Sequence changes in a minibinder against an Opitutaceae DNA-binding protein

The target was a DNA-binding protein from Opitutaceae, or possibly one domain of it.

Target sequence: MGLTLGKRTSREGKEMNTPASLPNGDEFLLLPEIAPVLRCSVKTVRRLIQDGKLKSVKIRGRVFVLKSAFHDYFHRIKKTR

Starting binder: PSPEEAMARIYSAFLQELVDIAEEFAGEEGEEEESEELTARIDRLFARRMEEMKRGGYEGNPAYRRIASRMRSVYRKILGAEAQ

All structures were predicted, and every binding outcome was computed from their interfaces rather than measured.

1. When L15V, G30D and S35D were made in the starting binder, predicted binding went up. The pose shifted, and position 15 in helix 1 left target D26 for F28, a better chemical match for a hydrophobic side chain. Binder D35 in helix 2 grazed target R60, while binder E29 gained a salt bridge to target K58; the new loop aspartate made no steady contact. No change could be credited alone, and the variant became the reference.

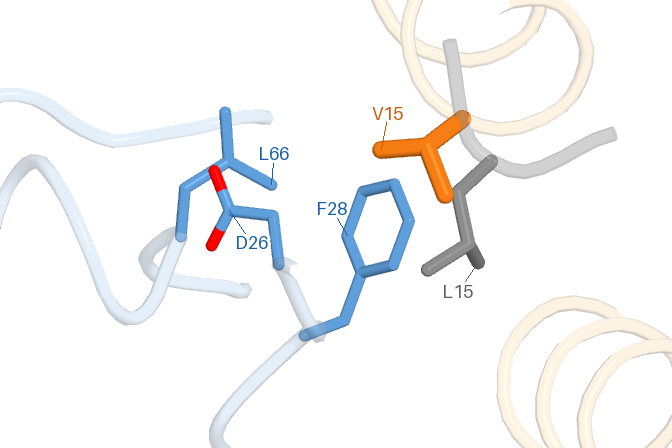
L15V beside target D26, F28 and L66, with the old side chain gray, the new one orange and target residues blue. Dashes in these pictures mark polar contacts in a single prediction; some don't hold up in repeat predictions, and the text doesn't count them.

2. With A8R, A22G, E34A and L38Q included, the binder was predicted to outbind the reference. In helix 2, Q38 added a hydrogen bond to the backbone of target R60, which leucine's side chain could not offer. Binder D35 now formed a salt bridge with that arginine and binder I42 lay against it. These gains plausibly outweighed the lost bridge to target K58 and the looser helix 1 contacts at positions 8 and 22. All four changes entered the reference.

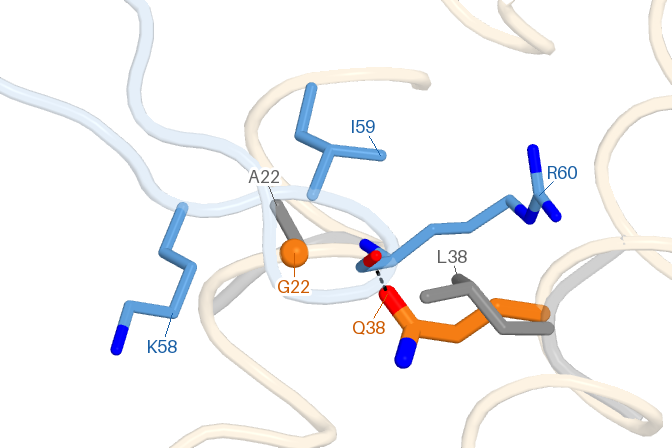
L38Q and A22G near target K58, I59 and R60, with the old binder laid onto the new pose.

3. R70Q, I78V, L79M and E82A rendered the binder neither more nor less potent in prediction, and were not kept. In helix 3, V78 still met target F28, I59 and F64, and M79 preserved the backbone hydrogen bond to target R60. Binder Q70 lost the bonds to target N24 and E27, perhaps offset by binder R8 reaching N24.

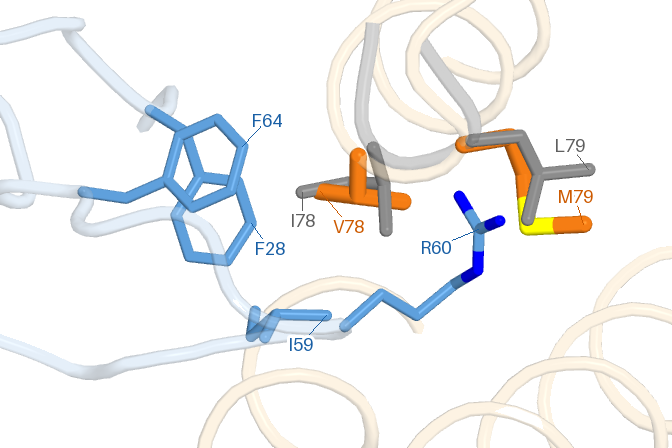
I78V and L79M beside target F28, I59, R60 and F64.

4. With T39S, R70Q and G80A, the modelled complex stayed about as strong, and the reference stood. Binder S39 in helix 2 retained a hydroxyl and its hydrogen bond to target R60. Binder Q70 bonded to the target N24 backbone but again lacked the salt bridge to E27, which therefore seemed dispensable.

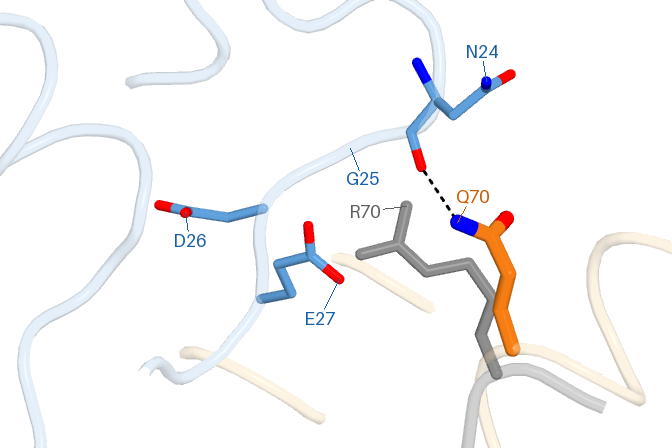
R70Q beside target N24, G25, D26 and E27.

5. Following V15E, R70Y, V74W and K77S, the target was predicted to be bound far worse than by the reference. No reliable pose emerged, so explanations were conjectural. Binder valines 15 and 74 had both touched target F28, where charge or bulk might fit poorly. Serine also lacked the reach and charge with which binder K77, in helix 3, had paired with target E33.

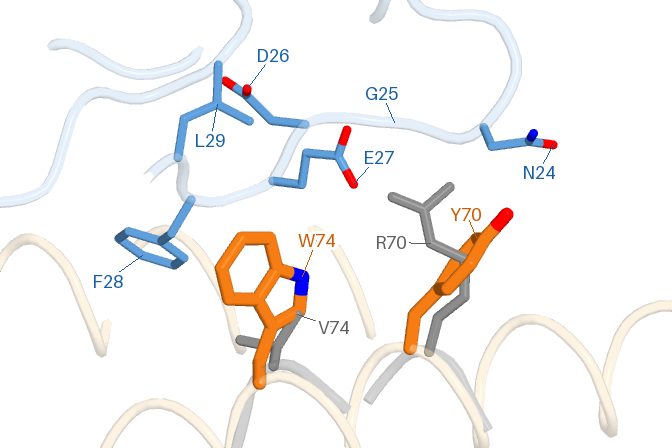
R70Y and V74W near target N24, E27 and F28, with the variant laid onto the reference pose.

6. When E5L, R8H, E23L and I78K were made, predicted binding fell sharply, and the binder could not be placed with confidence. The three helix 1 positions had contributed little contact. I78K was the likeliest cause, since it would put a charge against hydrophobic target F28, I59 and F64.

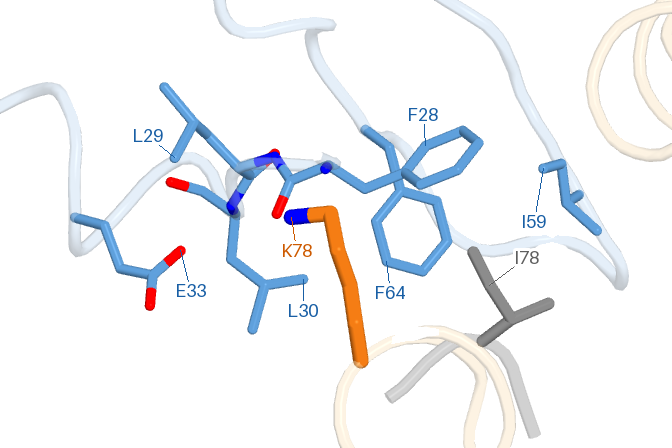
I78K near target F28, I59 and F64, with the variant laid onto the reference pose.

7. Carrying S12N, V15L, D35E and L79M, the binder was expected to track the reference closely, and did not replace it. Binder E35 preserved the salt bridge to target R60, and M79 the backbone bond. Binder L15 returned from target F28 to D26, suggesting that valine had not been essential to the first round's gain.

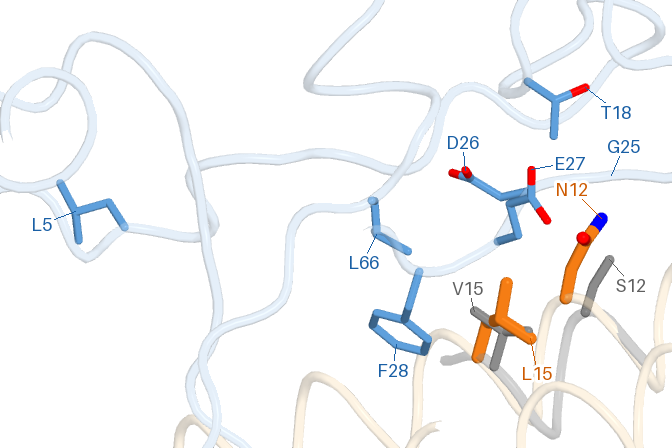
V15L and S12N near target T18, D26 and F28.

8. R8L, V19S and K77W rendered the binder much less potent in prediction. Binder W77 rested against target L30 and P32 but lacked lysine's bonds to E33 and the F28 backbone. In helix 1, polar S19 gave up valine's hydrophobic contact with target F28. The pose moved, and binder Y11, D35 and R70 also lost polar bonds, which the new contact between binder L8 and target L22 apparently could not replace.

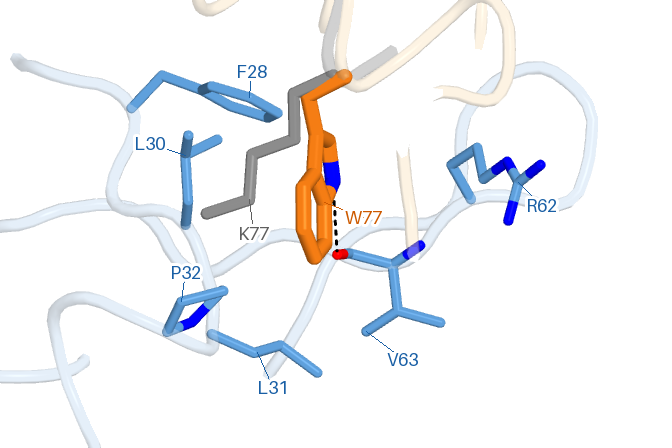
K77W near target F28, L30 and P32, with the old binder laid onto the new pose.

9. Owing to Y11F, V15A, V74A and K77R, the modelled complex weakened greatly. Binder R77 kept the salt bridge to target E33 and added one to D26, so the positive charge was not enough. Without a hydroxyl, F11 in helix 1 lost the hydrogen bond to the target D26 backbone, and binder R70 left target N24. Both alanines still touched target F28, but presumably covered less of its ring.

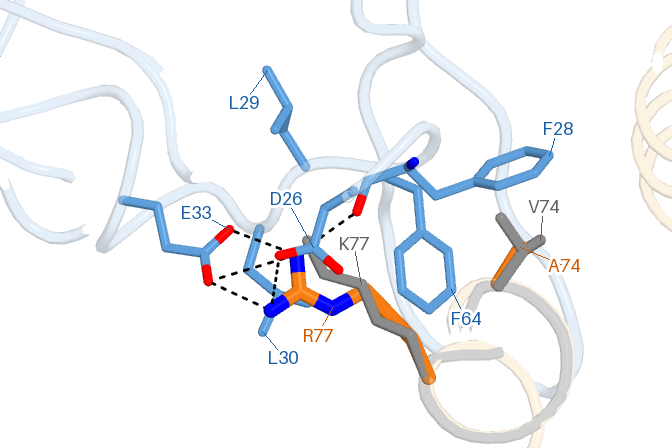
K77R and V74A near target D26, F28 and E33, with the old binder laid onto the new pose.

10. Following Y11H, L18K, E23D and L79R, predicted binding was far poorer, with no dependable pose. L18K in helix 1 would bring charge to target F28, and L79R would set an arginine beside target R60. Either could have been unfavorable, as could losing the binder's tyrosine bond to target D26.

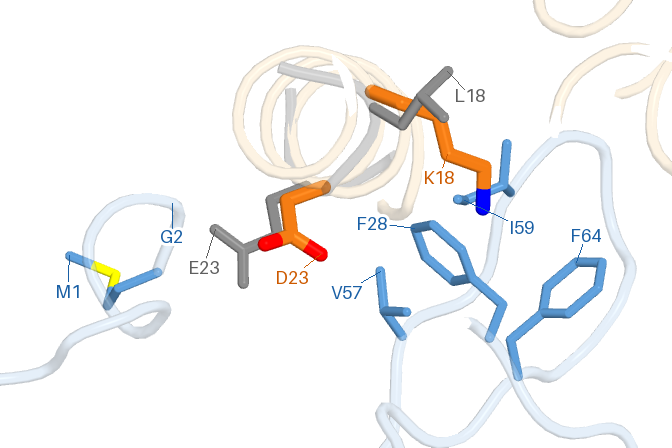
E23D and L18K near target F28, V57 and I59, with the variant laid onto the reference pose.

11. When D20T, G22Y, I78D and G80Q were introduced, predicted binding dropped steeply and the pose was unresolved. Like lysine earlier, aspartate at binder position 78 probably suited the hydrophobic target surface badly. Tyrosine at position 22 might also have crowded target K58 and I59, which glycine had only brushed.

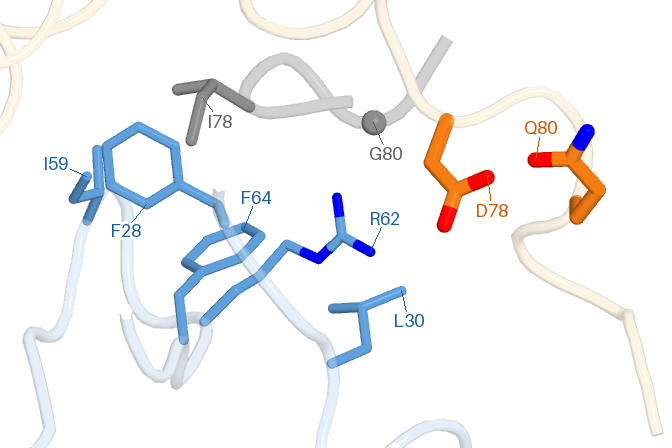
I78D and G80Q near target F28, I59, R62 and F64, with the variant laid onto the reference pose.

12. With D20Y, E23V and T39W included, the binder was predicted to underperform the reference by a wide margin. In helix 1, Y20 made no steady contact and V23 only skimmed target V57. Binder W39 lay against target R60 without the hydrogen bond that threonine and serine had both supplied, making it the leading suspect.

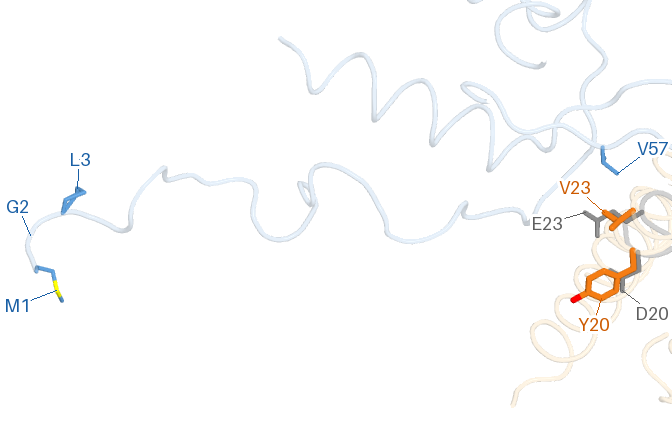
E23V and D20Y near target M1, G2, L3 and V57.

13. Y11S, D35T, I42L and K77Y rendered the binder far less potent in prediction, and its placement was uncertain. The changes removed the binder charges that had paired with target R60 and E33, while serine was probably too short to reach target D26. Their separate costs could not be distinguished.

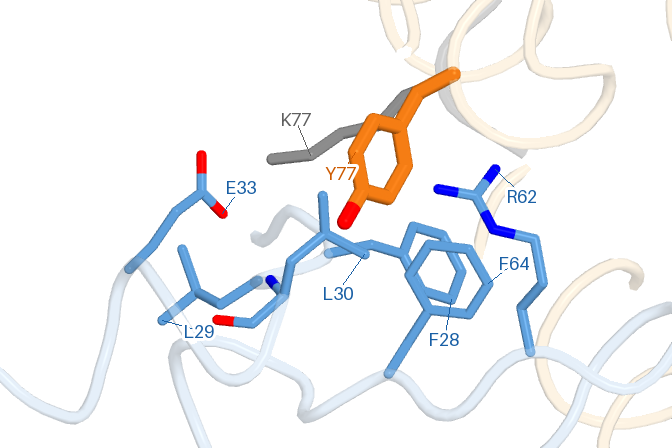
K77Y near target F28, L30 and E33, with the variant laid onto the reference pose.

14. With D20E, E23L and R66I, the modelled complex held much as before, and the reference was retained. Binder L23 settled against target V57, and I66 in helix 3 against target L22. These hydrophobic contacts may have balanced the lost salt bridge between binder D35 and target R60.

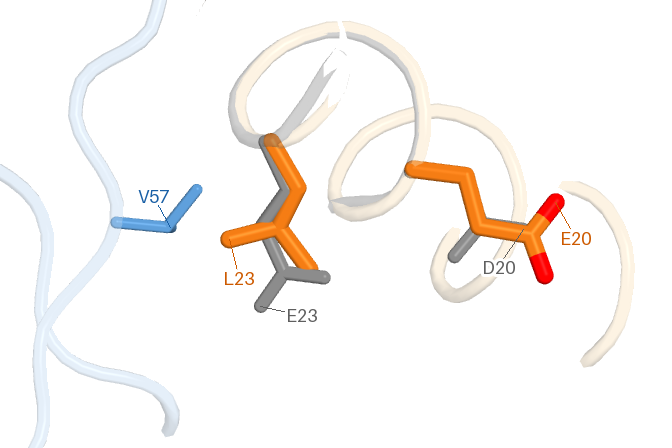
E23L and D20E with target V57, the old binder laid onto the new pose.

15. Following Y11R, K77V and L79Y, the target was expected to be bound much worse, and no trustworthy pose was found. Valine at binder position 77 could not pair with target E33, and the tyrosine that had bonded to target D26 was gone. The effect of an aromatic ring beside target R60 remained unclear.

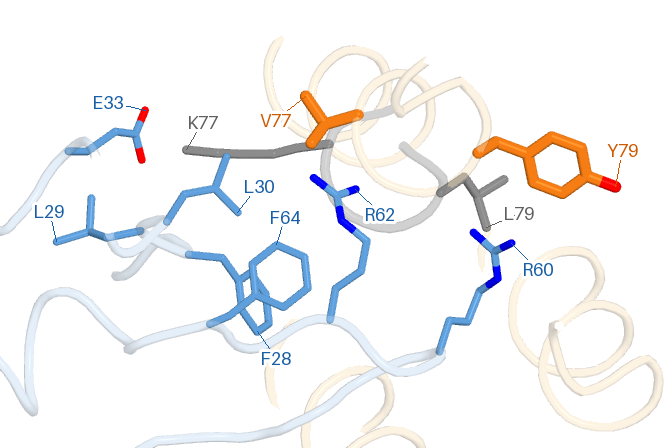
K77V and L79Y near target E33, R60 and F64, with the variant laid onto the reference pose.

16. When E23K, I42V and V74F were made, predicted binding went down substantially. Binder F74 in helix 3 touched target L30 and F64 as well as F28, but the pose shifted. Binder Y11 and R70 lost their bonds to the target D26 and N24 backbones, and the shorter V42 left target R60. The larger ring may have displaced the binder, although it was not tested alone.

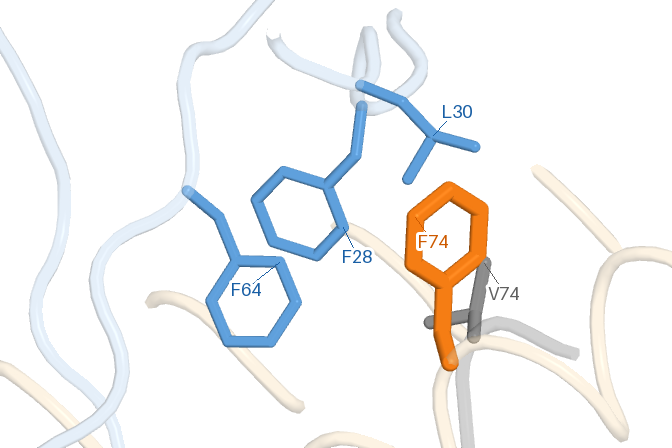
V74F against target F28, L30 and F64, with the old binder laid onto the new pose.

The best design was therefore that of round 2, carrying A8R, L15V, A22G, G30D, E34A, S35D and L38Q. Its interface was modelled with confidence, and it was predicted to bind far better than the starting binder.

Final binder: PSPEEAMRRIYSAFVQELVDIGEEFAGEEDEEEADEEQTARIDRLFARRMEEMKRGGYEGNPAYRRIASRMRSVYRKILGAEAQ

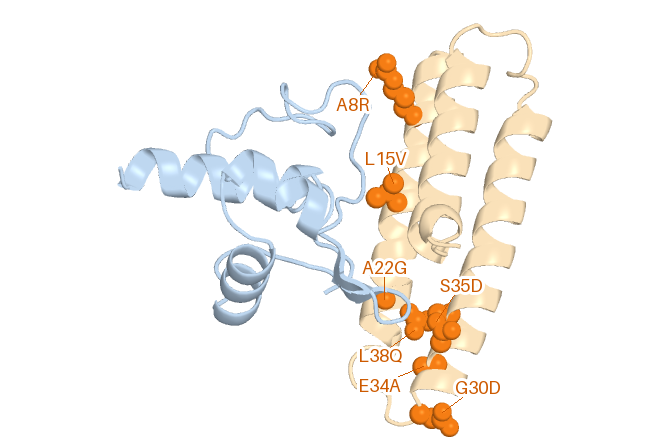
The final complex, with the target pale blue, the binder pale orange and side chains that differ from the start as orange spheres.

The predictions favored moderately sized aliphatic side chains at binder positions 15, 18, 19, 74 and 78, around target F28, with position 78 also meeting I59 and F64. Around target R60, they favored an acid at binder position 35, glutamine at 38, a small hydroxyl side chain at 39, isoleucine at 42 and leucine or methionine at 79. Binder Y11 and K77, bonded to the target D26 backbone and to E33 respectively, appeared worth preserving, since every variant replacing either fared much worse. Position 70 accepted arginine or glutamine beside target N24. Because changes always came in groups, these preferences remained inferences, but the predictions argued against charge in the hydrophobic patch, large aromatics at positions 39, 74 and 77, and added contacts that came at the expense of bonds to the target's backbone.